The target was the protein archease from Thermoprotei.

Target sequence: MRNSEVRHCGGFRFLEHMSDVYFEATGNSIEEVFEWAAKAMFETMTDTSKVKPLKEVIIEDEGIDLMNALYRWLEDLLIEYSANNMVFSKFKVEYVRQISNDRVVFKGRAWGEEFNPEIHEPRVEVKAVTYSLMEIGKKNNCWYARVVLDI

Starting nanobody, numbered sequentially along the chain: EVQLLESGGGEVQPGGSLRLSCAASGFTVSEGIVSWYRQAPGKQREWVSTITPGGRTKYAESVKGRFTISRDNAKNTLYLQMSSLRAEDTAVYYCATWSYWALGSDNGDGFYWGQGTLVTVKP

This is the structural model for those sequences.
């Protein structure tokens, strides 16, 4: 193969928004988009490079469609942050599968540790995941999602 | 000043029911993730239940099907309806919310805590 450039779908970027945090996550699959969306959400809250992947949390859940599944994936993780004082830096989504017209099931894992303000910079507090401006789609051979986080 | 005031605890027979209340001031219960916790004598504090701004609820496995979290936004109050109570549910129950602002408080753990309300389920 002759090419001097390798294109990658994985990652996230923050977008302009007047009052909240807005990001786009991309990946080679919808599972990777879920992973990068989770990374974006936790990068909003702290420097994830300072979060050691010491403890594992498993999230199994379902939504009525793909957008609801993404919303619930992020919300389940936000609950771990808010209720159990956990911050995460590594994510793996094993599957996101539509099993009927109104059921999308997913399973993923997150690795991190308890929040320690002497180690983990408190950046922006995320109060909620929202459906505002939410998109999931495909473009340029990549899956993508856009999410607004209420701050 | 954020304040959380729990009430409704008391003594109850096994299989009984209680409703706990958590009156909040200084923040709006519908605008953040708020939770119930409990601490039995000699044990670590454990998470019990959570409600989100969107109204979604989650429960610890040990209380699923027996406890229901809810809120009354007009009263700015969080509730925990407990039923089918067991001896292992005996604990001081706390409501709490996470906030970066709480990191500067005396407890330093990132939560605003209430004073707690005691629930005793008789043997």

All structures and outcomes here were computed predictions, with no experimental check.

Carrying E31Y, the binder was predicted to bind less well than the starting design. In CDR1, both the old glutamate and the new tyrosine only grazed the target's Lys127. Meanwhile, in CDR3, Trp98 lost its hydrogen bond to target Tyr81 and Tyr100 lost contact with target Phe115, so the cost may have been indirect. Glu31 stayed.

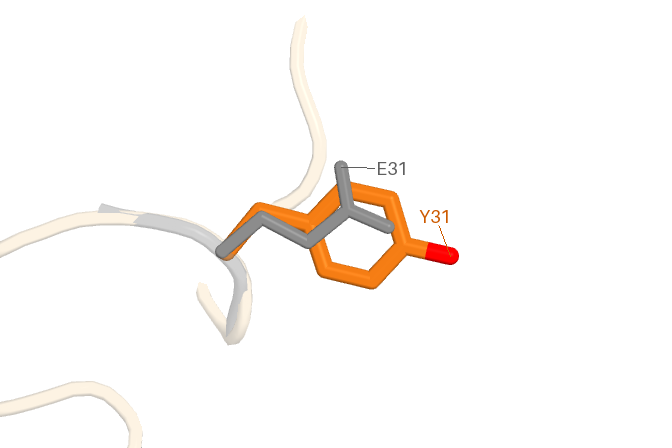
Close-up of E31Y, with the old side chain gray and the new one orange; target residues, blue in other close-ups, are too distant to be drawn. These views use one predicted model apiece and draw its polar contacts as dashes; only those that persist from model to model count as bonds in the text.

It seemed from the modelling that K58Q, placed in the starting design, was highly unfavorable to binding. Lys58 in CDR2 had formed a salt bridge with target Asp76 and rested against Ile79. With glutamine, the complex could not be modelled reliably, so losing that charge pair was only a plausible explanation. The lysine was retained.

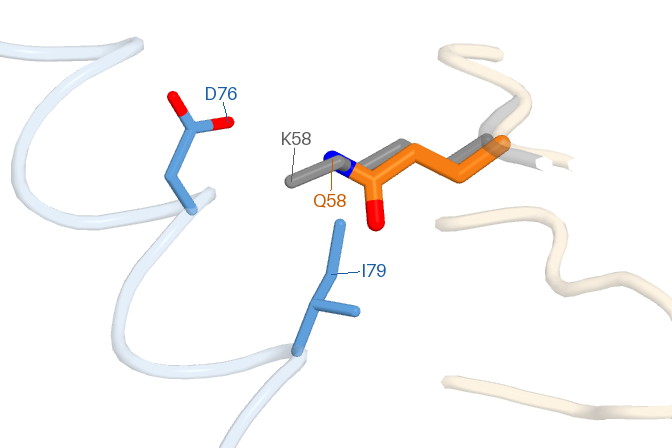
K58Q beside target Asp76 and Ile79.

Following W98F, the complex was predicted to be more stable. Trp98 in CDR3 had hydrogen-bonded to target Tyr81 and lain against Tyr81, Ser82, Asn85 and Phe115. Phenylalanine gave up the hydrogen bond and the Asn85 contact but kept the rest, suggesting that a smaller aromatic ring fitted more comfortably against this helix. This became the best design so far.

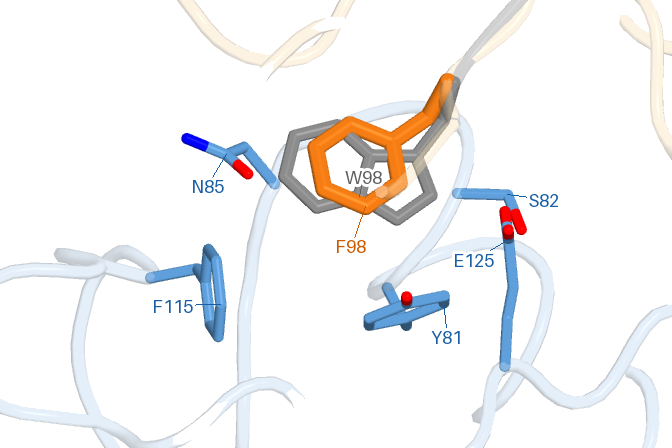
W98F among target Tyr81, Ser82, Asn85 and Phe115.

Evaluating T52I suggested much poorer binding than in the best design so far. Thr52 in CDR2 had hydrogen-bonded to target Glu75 while touching both Glu75 and Ile79. Isoleucine is larger and has no hydroxyl, but there was no trustworthy bound structure to show which difference mattered. The replacement was dropped.

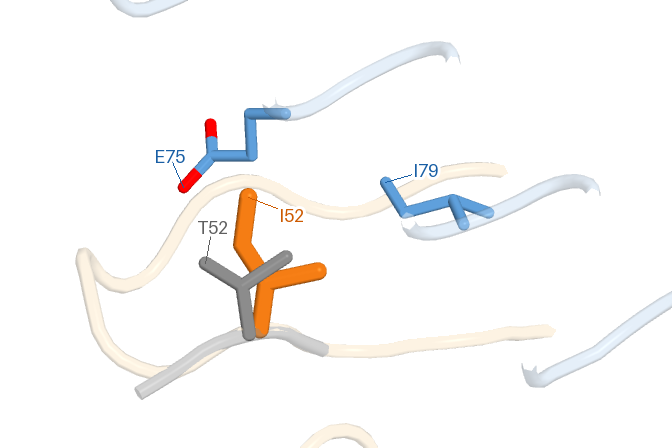
T52I beside target Glu75 and Ile79.

The next design introduced L103Y, and the predicted outcome for binding was an improvement. Leu103 in CDR3 had touched target Phe115 and Pro117, whereas tyrosine touched only Pro117. Aromatic rings often stack well on proline, though the benefit may also have come from the loop settling differently. Binder Ser99 gained a hydrogen bond to target Glu125, and binder Phe98 and Phe111 reached target Asn85 and Ala83, respectively, while binder Tyr100 lost target Val124. L103Y was carried forward with W98F.

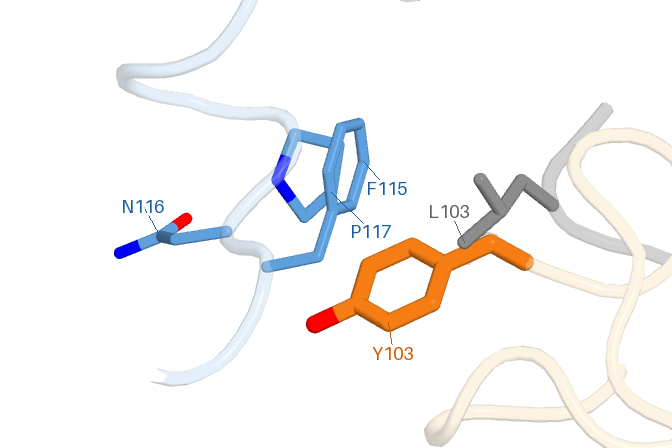
L103Y near target Phe115, Asn116 and Pro117.

In silico, T52V was expected to leave affinity about where it was. Valine kept threonine's contacts with target Glu75 and Ile79 without the hydrogen bond. Since valine is close to threonine in size, the earlier trouble with isoleucine probably came from extra bulk rather than the missing hydroxyl. The best design so far kept Thr52.

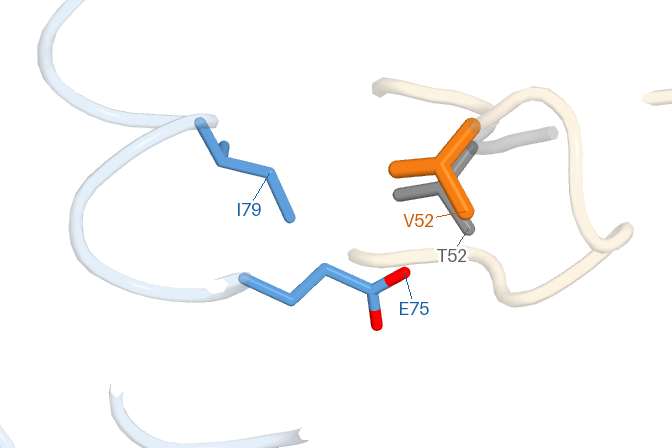
T52V beside target Glu75 and Ile79.

With R56L, the binder was impaired in predicted binding relative to the best design so far. Arg56 in CDR2 had formed salt bridges with the target's Asp61, Glu75 and Asp76, despite lying near the positive Arg72. Leucine merely rested against Glu75 and Ile79. Binder Lys58 picked up a salt bridge to target Asp61 but also came near Arg72, and apparently could not make up for the charge lost from this acidic patch. Arg56 stayed.

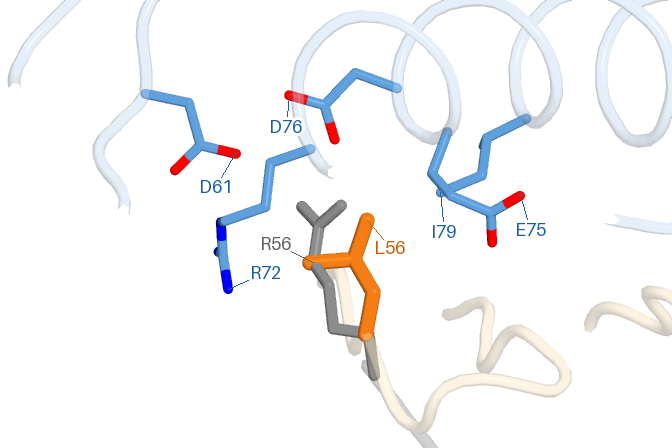
R56L among target Asp61, Arg72, Glu75, Asp76 and Ile79.

Placed in the best design so far, Y100V seemed largely inconsequential for computed binding. Tyr100 in CDR3 had hydrogen-bonded to the backbone of target Met45. Valine lost that bond and the packing against target Glu125, yet kept the contacts with Tyr81, Phe115 and Pro122 and its own backbone hydrogen bond to Glu125. Those shared interactions may have supplied most of this position's value. The replacement was not adopted.

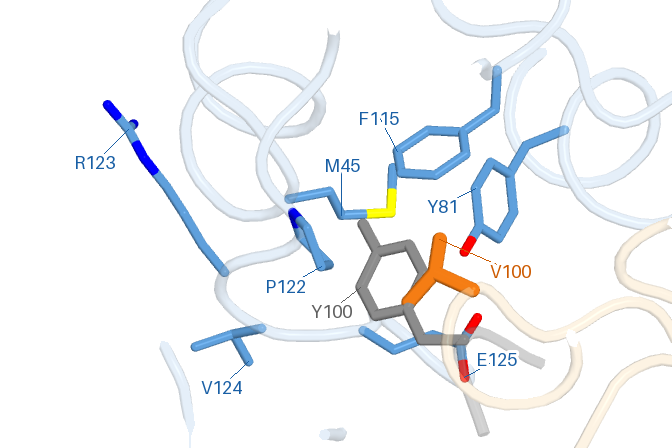
Y100V among target Met45, Tyr81, Phe115, Pro122 and Glu125.

After Y103I, the modelled complex was less stable. The binder's tyrosine had leaned on target Pro117, while isoleucine made no lasting contact with the target. Leucine had reached this surface too, so shape probably mattered more than hydrophobicity alone, with isoleucine's branch next to the backbone being a poorer fit. Tyr103 was retained.

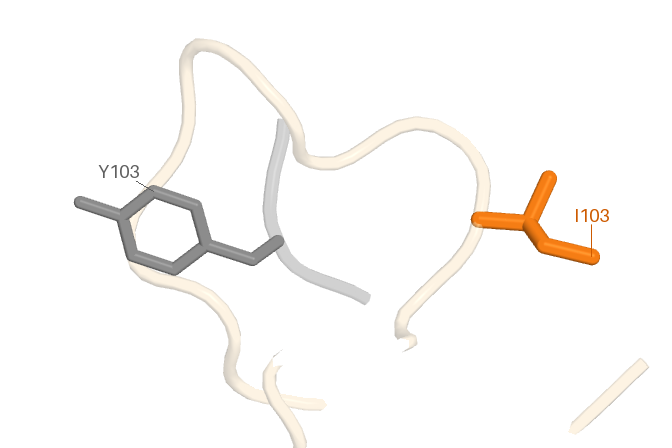
Y103I, with the old binder laid onto the new pose and no target residue near enough to draw.

Assessing G32N, T52V and G104N together suggested better binding to the target. In CDR1, Gly32 had only brushed target Lys127, and asparagine now lay against it. Val52 again kept the contacts with target Glu75 and Ile79 while shedding the hydrogen bond. Position 104 in CDR3 had no persistent target contact before or after. T52V alone had been about neutral, which made Asn32 a tempting explanation, but neither asparagine was tried separately. All three replacements entered the best design so far.

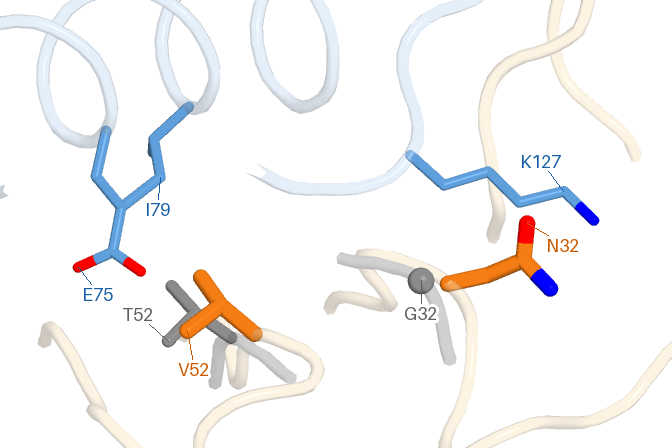
T52V and G32N with target Glu75, Ile79 and Lys127.

The binder then received Y100W, and the outcome was a decline in predicted binding. Tryptophan kept tyrosine's contacts with target Tyr81, Phe115, Pro122 and Glu125, along with the backbone hydrogen bond to Glu125. It touched Met45 but no longer hydrogen-bonded to it. Valine had lost that same bond without evident cost, so an awkward fit of the larger ring was the likelier cause. Tyr100 stayed.

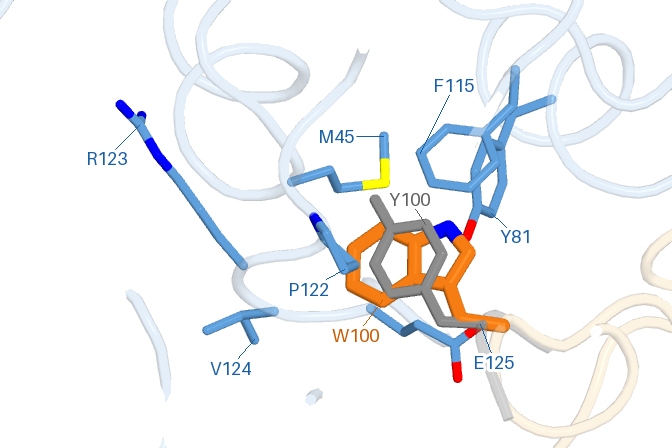
Y100W among target Met45, Tyr81, Phe115, Pro122 and Glu125.

By computation, F98T was expected to lower affinity sharply. In the best design so far, Phe98 lay against target Tyr81, Ser82 and Asn85, and threonine no longer reached Asn85. Binder Ser99 also lost its hydrogen bond to target Glu125, and binder Phe111 lost target Ala83. New interactions, from binder Trp47 to Ala83 and binder Tyr103 to Asn85, apparently did not compensate. The phenyl ring may have both covered the helix and braced CDR3, and it was kept.

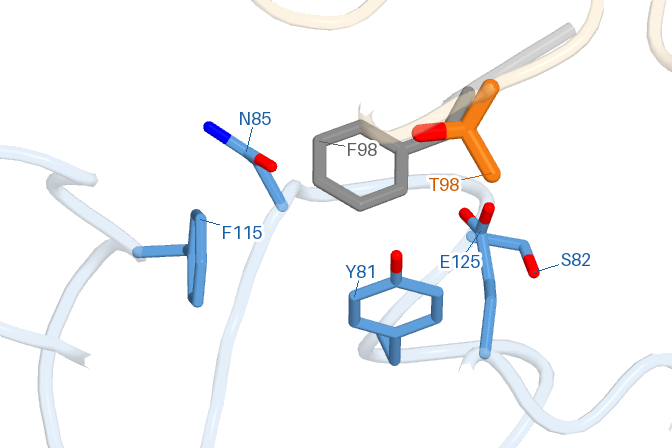
F98T among target Tyr81, Ser82, Asn85 and Glu125.

Carrying F98S, the binder was also greatly impaired in predicted binding. Serine hydrogen-bonded to the backbone and side chain of target Ser82 but gave up Tyr81 and Asn85. Binder Phe111 again lost target Ala83, although binder Tyr100 gained packing against target Met45 and binder Tyr103 bonded to Asn85. As with threonine, added polar interactions seemed a poor exchange for a buried aromatic ring. The replacement was discarded.

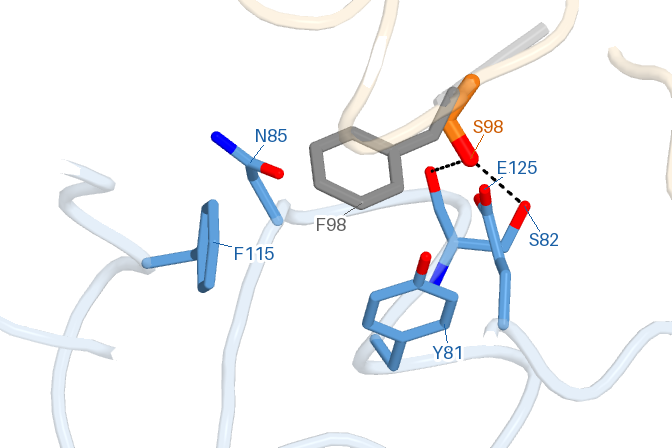
F98S among target Tyr81, Ser82, Asn85 and Phe115.

It appeared that N32E, S99T and D109T, placed together in the best design so far, were very unfavorable to modelled binding. Glu32 turned the contact with target Lys127 into a salt bridge but brought a negative charge close to target Glu125. In CDR3, Thr99 preserved serine's hydrogen bond to Glu125, while Thr109 lost aspartate's faint contact with target Asn85. Charge repulsion or a change in loop shape could have contributed, but no single replacement could be blamed. None was kept.

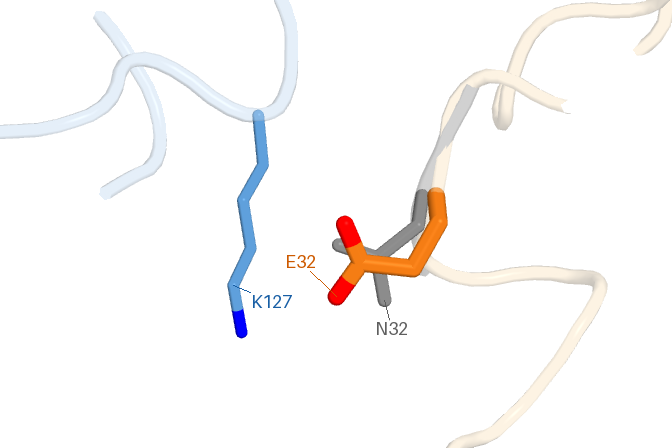
N32E beside target Lys127.

Following I33T, F98H and Y100L, the complex was predicted to be less stable. Ile33 in CDR1 had touched target Leu78 and Ser82, and threonine kept only Ser82. His98 retained phenylalanine's contacts and added a hydrogen bond to target Asn85. Leu100 lost the bond to target Met45 and the contact with Tyr81. Elsewhere, binder Tyr103 gained a hydrogen bond to Asn85, and binder Ser99 lost its bond to target Glu125. Thinner hydrophobic coverage of the helix was a possible cause, though the effects could not be separated. This design was set aside.

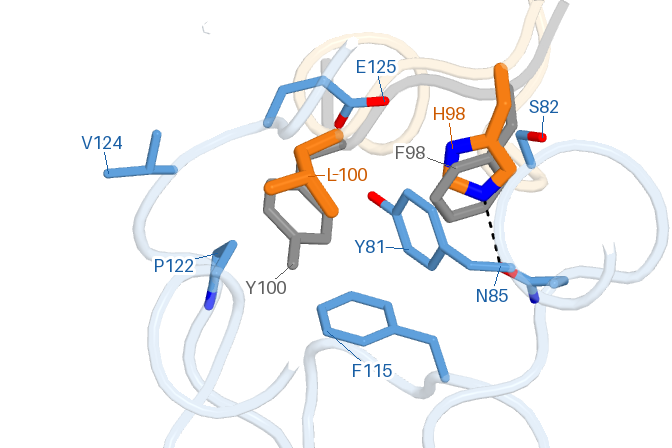
Y100L and F98H among target Tyr81, Ser82, Asn85, Phe115, Pro122 and Glu125.

The best design overall carried G32N, T52V, W98F, L103Y and G104N. It was predicted to bind far better than the starting nanobody, with a confidently modelled interface.

Final sequence: EVQLLESGGGEVQPGGSLRLSCAASGFTVSENIVSWYRQAPGKQREWVSTIVPGGRTKYAESVKGRFTISRDNAKNTLYLQMSSLRAEDTAVYYCATFSYWAYNSDNGDGFYWGQGTLVTVKP

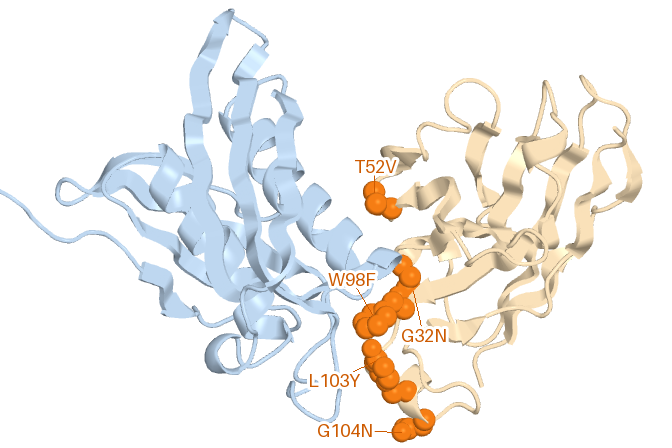
The whole final complex, with the target pale blue, the binder pale orange and side chains that differ from the start as orange spheres.

For this target, the predictions favored positive side chains at binder positions 56 and 58, facing the acidic patch of Asp61, Glu75 and Asp76. Against the target's helix, they favored a compact threonine or valine at 52 and phenylalanine at 98, which outperformed tryptophan and did far better than small polar residues. Tyrosine was preferred at 103, beside target Pro117. Position 100 accepted tyrosine or valine against target Tyr81, Phe115 and Pro122, with its backbone bonded to Glu125. Asparagines at 32 and 104 were supported only as part of a combination. Binder Ile33, Tyr37, Thr50, Pro53, Ser99 and Phe111 completed the interface but were never varied alone. The predictions argued against neutralizing the CDR2 charges, adding bulk at 52 or 100, removing the ring at 98, and placing isoleucine at 103 or tyrosine at 31.